Nanobody variants against DsbC

The target was the disulphide bond corrector protein DsbC from Hydrocarboniphaga, possibly a single domain of it.

Target sequence: MLAASLMLTAACPADAGSLLKPRDSAPAILPVNDAFQLQPVLWRDGKLDISLDIAPGCYLYRDKIQVEVLEPTGLKLGRVALPPGELHQDEHFGVVRVFRQQLAVQHRVDHPPQRLRIRYQGCAEGLVCYPPQVREVTVESLR

Starting nanobody, numbered sequentially: EVQLVESGGGLVQAGGSLRLSCVASGIIVEKHYLAWYRQPPGNERDWVATIFKERKYYADSVKGRFTVSRDNAKNTLYLQMNSLEPEDTATYYCWDFFLDIWGQGTLVTVSS

All structures and effects on binding described here came from computational prediction, and none from experiment.

Variant 1 was Thr50→Ile + Phe52→Tyr + Phe97→Gln. In the starting binder, Thr50 of CDR2 rested on target Val128, Phe52 on target Glu91 and His92, and Phe97 of CDR3 on target His92, Phe93 and Cys129. Predicted affinity was much lower, and no reliable complex emerged. A polar glutamine may have suited the largely nonpolar patch poorly, but its effect was not isolated.

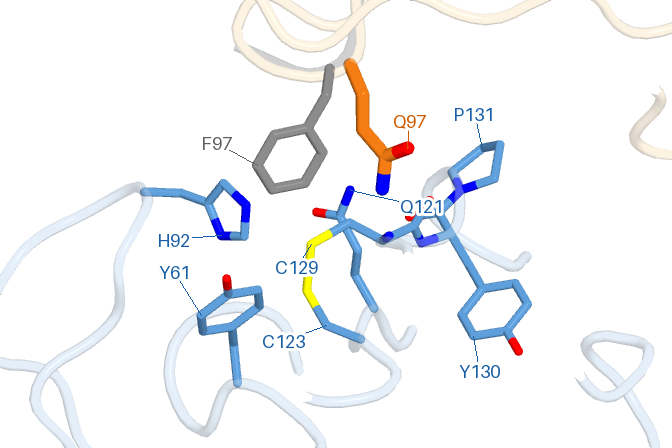
Phe97→Gln overlaid on the baseline pose near target His92 and Cys129, with the old side chain gray, the new one orange and target residues blue. Only one of the repeated predictions is pictured each time, with dashes for its possible hydrogen bonds; the text goes by what most predictions agree on, which may be fewer bonds.

Variant 2, Tyr33→His, changed a CDR1 residue that packed against target Val128 and Cys129 and hydrogen-bonded to the Cys129 backbone. It was predicted to improve binding and became the baseline. His33 kept those contacts and added packing and a hydrogen bond with target His92. Binder Phe97 also reached target Cys123, while binder Tyr57 lost target Ile29. The smaller ring, with two nitrogens available for hydrogen bonding, probably fitted better between His92 and Cys129.

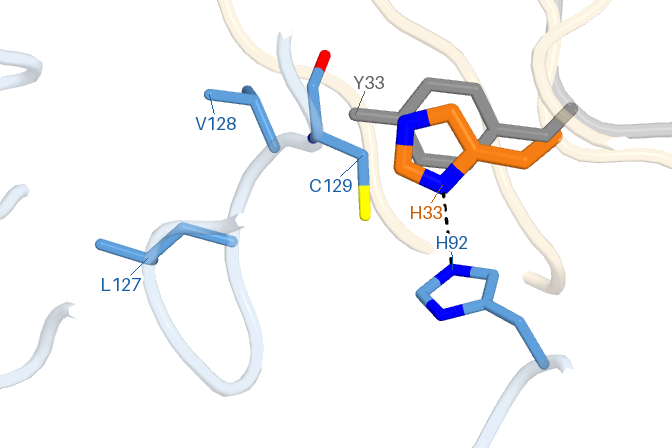
Tyr33→His beside target His92, Val128 and Cys129.

Variant 3 carried Tyr57→Ser in CDR2, where the tyrosine lay on target Leu127 and Val128 and hydrogen-bonded to the Gly126 backbone. Predicted affinity fell sharply. Serine only grazed the two nonpolar residues, and binder His33 lost its bond to Cys129. Serine was probably too small and polar to cover this surface.

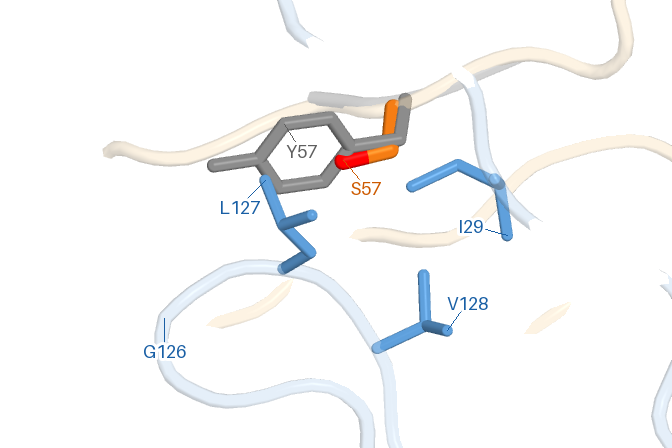
Tyr57→Ser near target Gly126, Leu127 and Val128.

Variant 4 was Phe97→Trp, at a ring then contacting target Tyr61, His92, Phe93, Cys123 and Cys129. This was predicted to impair binding severely. The binder could not be placed with confidence, perhaps because the larger indole overfilled the site.

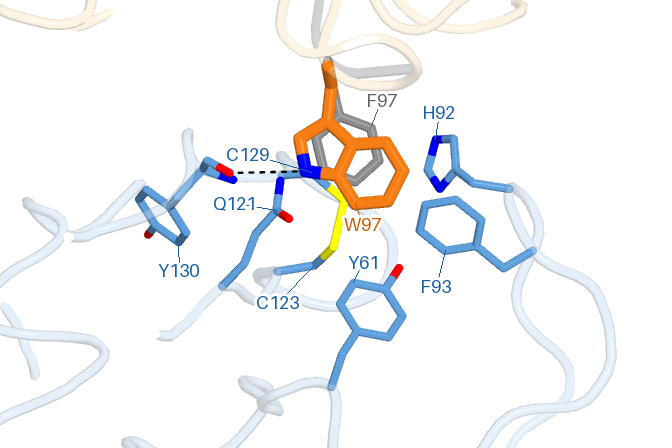
Phe97→Trp among target Tyr61, His92, Phe93, Cys123 and Cys129.

Variant 5 combined Thr50→Gln + Phe52→Tyr + Phe97→Leu, replacing the side chains on target Val128, on Glu91 and His92, and in the site around Phe93, respectively. Predicted affinity was far lower. Without a dependable structure, the loss could not be traced to any one substitution.

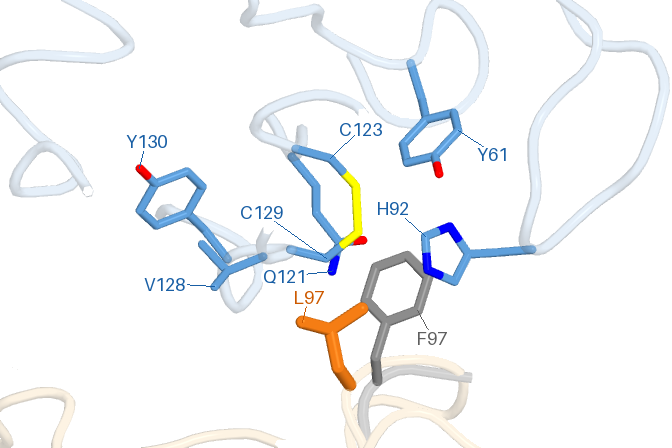
Phe97→Leu overlaid on the baseline pose near target Tyr61, His92 and Cys129.

Variant 6, Arg55→Asn, removed a CDR2 salt bridge to target Glu91 and a hydrogen bond to the target Gly126 backbone. A large drop in affinity was predicted, and the binding orientation became uncertain. Short, neutral asparagine presumably could not link both partners as arginine had.

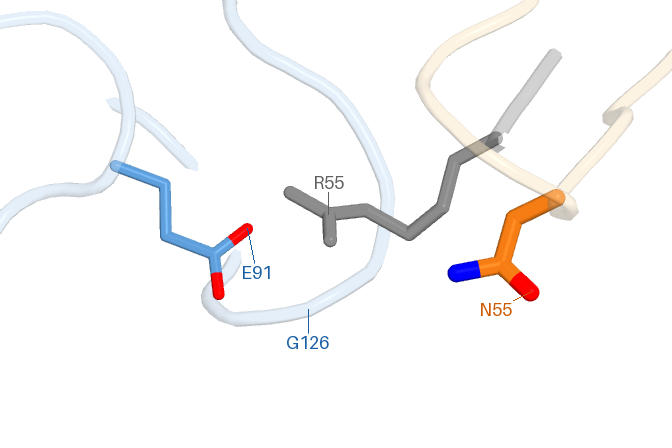
Arg55→Asn with target Glu91 and Gly126.

Variant 7 was Tyr57→Ile, again replacing the ring that covered target Leu127 and Val128 and bonded to Gly126. Predicted affinity was higher, and this became the baseline. Ile57 gave up the hydrogen bond but packed against target Ile29 as well as Leu127 and Val128. Binder Arg55 settled against Gly126, while binder Lys53 lost its salt bridge to Glu91. Nonpolar coverage seemed to matter more here than the tyrosine hydroxyl.

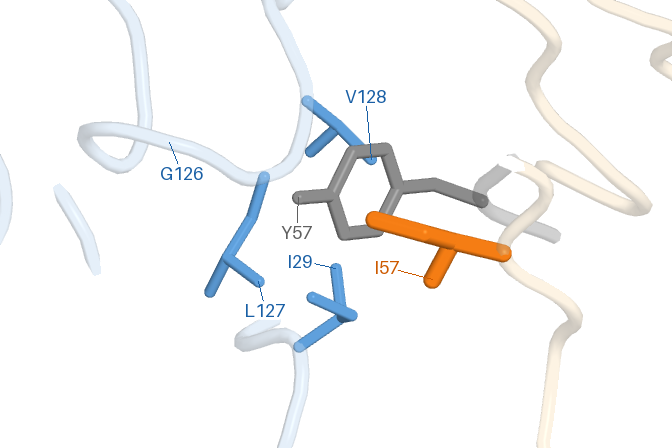
Tyr57→Ile beside target Ile29, Leu127 and Val128.

Variant 8 made Phe97→Leu alone, at the ring touching target Tyr61, His92, Phe93, Cys123 and Cys129. It was predicted to impair binding greatly. Leucine retained His92, Phe93 and Cys129 but missed Tyr61 and Cys123, which may have been costly in this background.

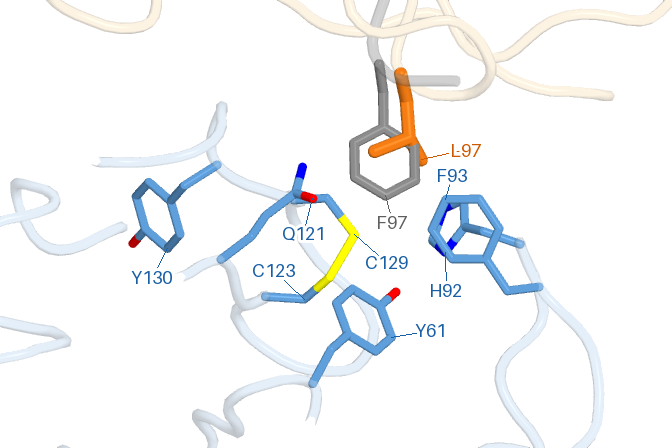
Phe97→Leu among target Tyr61, His92, Phe93, Cys123 and Cys129.

In variant 9, Thr50→Tyr replaced the small side chain resting on target Val128. Predicted affinity was much lower, with no trustworthy placement of the binder. There was probably too little room for an aromatic ring.

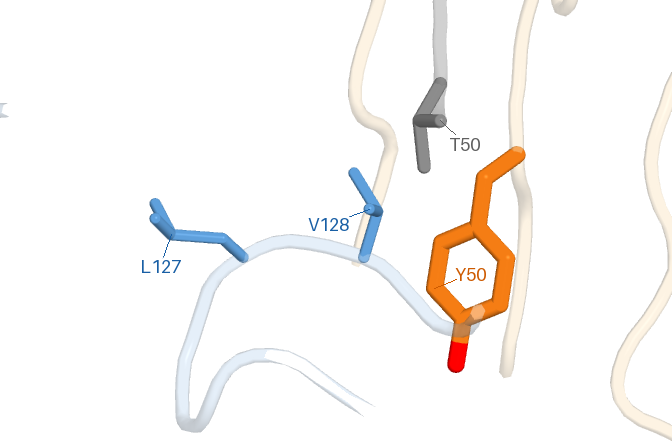
Thr50→Tyr next to target Leu127 and Val128.

Variant 10 was Arg55→Lys + Ile57→Val + Phe97→Met. Arg55 had engaged target Glu91, Gly126 and Leu127, Ile57 had covered Ile29, Leu127 and Val128, and Phe97 had filled the site between Tyr61 and Cys129. The set was predicted to impair binding heavily. Lys55 kept only the Gly126 hydrogen bond, losing the salt bridge despite its charge. Val57 touched only Val128, Met97 missed Cys123, and binder His33 lost its bond to Cys129. Several losses probably added up.

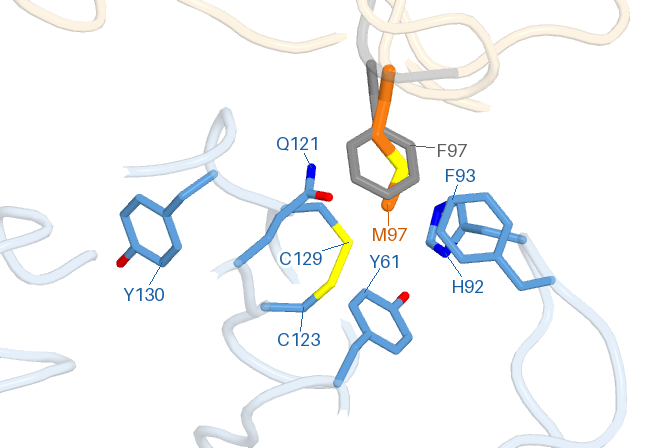
Phe97→Met among target Tyr61, His92, Phe93 and Cys129.

Variant 11 combined His32→Arg + Ile57→Phe + Phe97→Leu. His32 of CDR1 had no persistent target contact, Ile57 lay on target Ile29, Leu127 and Val128, and Phe97 occupied the site around target Phe93. Together they were predicted to improve binding, and all were carried into the baseline. Arg32 made no lasting contact either, Phe57 kept isoleucine's partners, and Leu97 again missed Tyr61 and Cys123. Binder His33 lost its His92 hydrogen bond and Val128 packing, and Arg55 its packing on Gly126. These contacts did not explain the gain. Since Leu97 alone had fared badly, its effect apparently depended on one or both accompanying substitutions.

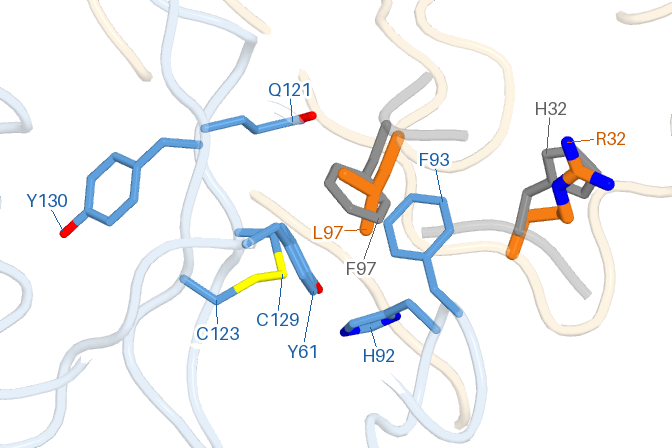
Phe97→Leu and His32→Arg, with target His92, Phe93 and Cys129.

Variant 12 was Phe52→Tyr + Trp95→Arg + Leu97→Met. Phe52 had touched target Glu91 and His92, Trp95 of CDR3 had spanned Cys129, Tyr130 and Pro131, and Leu97 had met His92, Phe93 and Cys129. Predicted affinity dropped steeply, and no credible complex formed. Swapping a broad ring for a charge on a nonpolar surface was one possible cause.

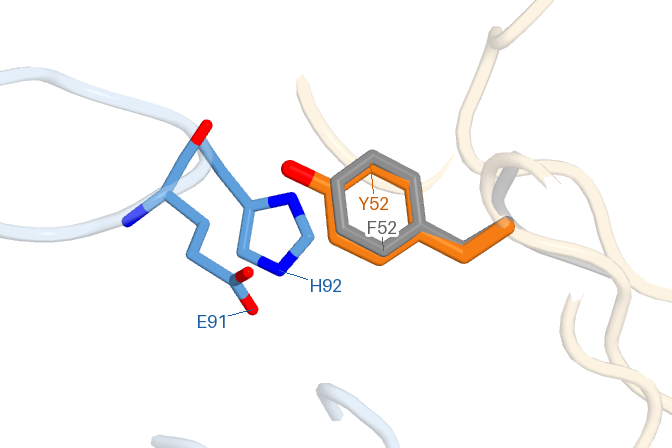
Phe52→Tyr overlaid on the baseline pose beside target Glu91 and His92.

Variant 13, Thr50→Ile + Arg55→His + Trp95→Val, altered the contacts with target Val128, with Glu91 and Gly126, and with Cys129 through Pro131, respectively. It was predicted to impair binding severely, and the pose was unresolved. Shortening both the arginine and the tryptophan may have removed too much of the interface.

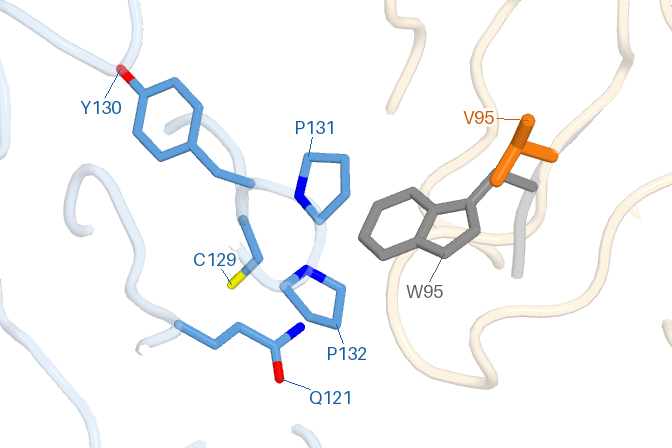
Trp95→Val near target Cys129, Tyr130 and Pro131.

Variant 14 carried Arg55→Asn + Phe57→Trp + Phe98→Asn. Arg55 had linked target Glu91 and Gly126, Phe57 had covered Ile29, Leu127 and Val128, and Phe98 of CDR3 had leaned on Phe93. Predicted affinity was far lower. Asn55 held no stable contact, Trp57 lost Ile29, and Asn98 traded its packing for a hydrogen bond to the target His92 backbone. Given variant 6, losing the arginine may have been enough.

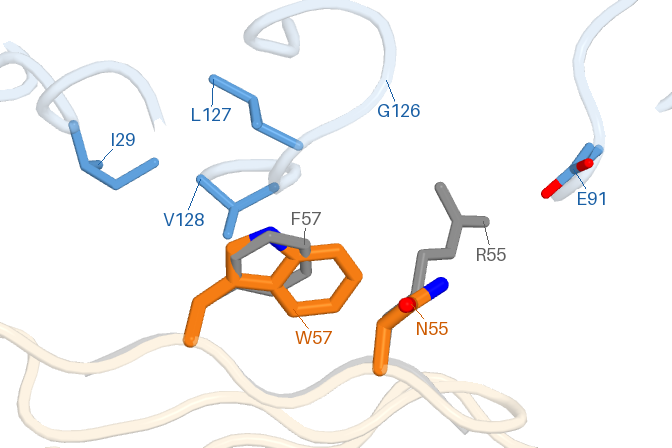
Phe57→Trp and Arg55→Asn near target Glu91, Gly126, Leu127 and Val128.

Variant 15 was Ile28→Thr + His33→Tyr + Phe57→Tyr. Ile28 of CDR1 made no consistent target contact, His33 touched target His92 and bonded to Cys129, and Phe57 lay on Ile29, Leu127 and Val128. Binding was predicted to be greatly impaired, with no well-defined complex. Restoring both tyrosines undid changes at positions where earlier replacements had helped, which probably contributed.

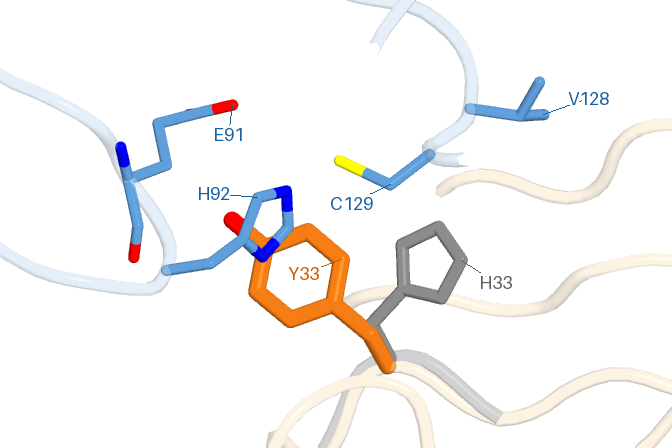
His33→Tyr overlaid on the baseline pose near target His92 and Cys129.

Variant 16, Phe52→Trp, enlarged the ring resting on target Glu91 and His92. Predicted affinity was lower. Trp52 kept both contacts and added a hydrogen bond to Glu91, so the contacts did not account for the decline.

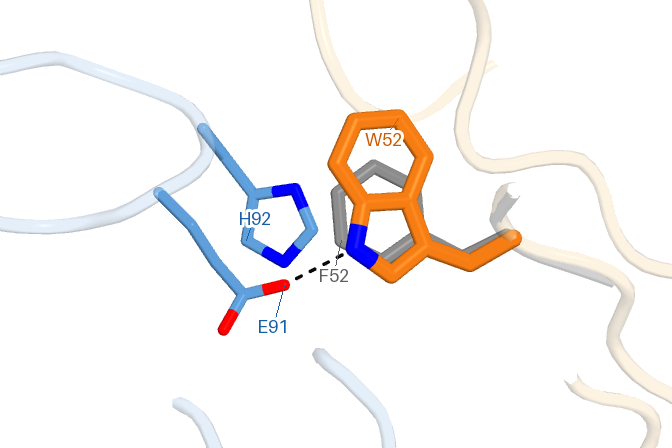
Phe52→Trp beside target Glu91 and His92.

Variant 17 combined His33→Tyr + Phe57→Tyr + Leu97→Tyr. His33 and Leu97 had both touched target His92 and Cys129, Leu97 also Phe93, and Phe57 the Ile29, Leu127 and Val128 patch. Predicted affinity was much lower, and the model gave no reliable arrangement. Larger rings at both 33 and 97 may have crowded their shared site.

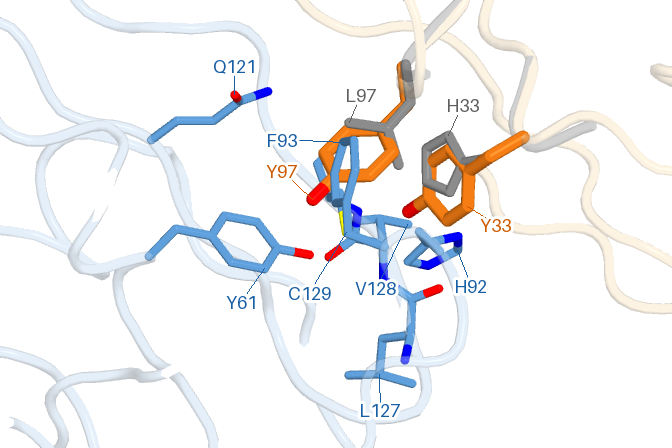
Leu97→Tyr and His33→Tyr overlaid on the baseline pose near target His92, Phe93 and Cys129.

The best design was variant 11, differing from the start by His32→Arg + Tyr33→His + Tyr57→Phe + Phe97→Leu. Its predicted affinity was much higher than the starting nanobody's, and its interface was modelled with confidence.

Final sequence: EVQLVESGGGLVQAGGSLRLSCVASGIIVEKRHLAWYRQPPGNERDWVATIFKERKFYADSVKGRFTVSRDNAKNTLYLQMNSLEPEDTATYYCWDLFLDIWGQGTLVTVSS

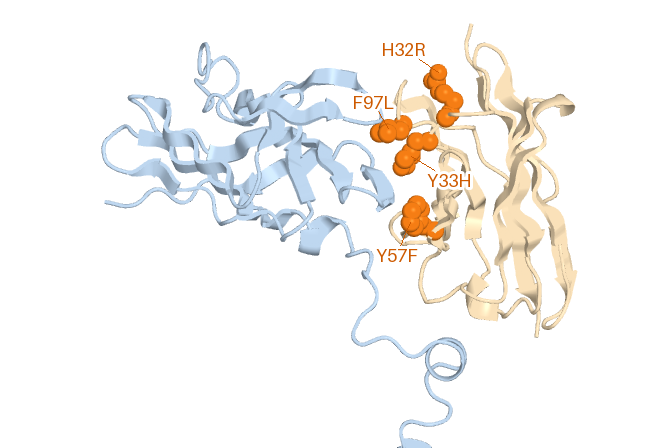
The final complex, with the target pale blue, the binder pale orange and side chains differing from the start as orange spheres.

Overall, the predictions favored nonpolar coverage of the target from Leu127 to Pro131, held by a few polar links. On the binder, they preferred histidine at 33, bonded to the target Cys129 backbone, and arginine at 55, joining target Glu91 and Gly126. Position 57 did best with a sizeable nonpolar residue, isoleucine or phenylalanine, over target Ile29, Leu127 and Val128. Position 97 took phenylalanine against target His92, Phe93 and Cys129, or leucine only alongside Arg32 and Phe57.

The predictions also favored keeping the small Thr50 and the Phe52 ring. Trp95 and Phe98 were changed only in combinations, all unfavorable, and binder Tyr37, Trp47, Asp100 and Trp102 made contacts that were never tested. The clearest things to avoid were tyrosine at 50, tryptophan at 52 or 97, asparagine at 55 and serine at 57. An added hydrogen bond did not by itself ensure higher predicted affinity.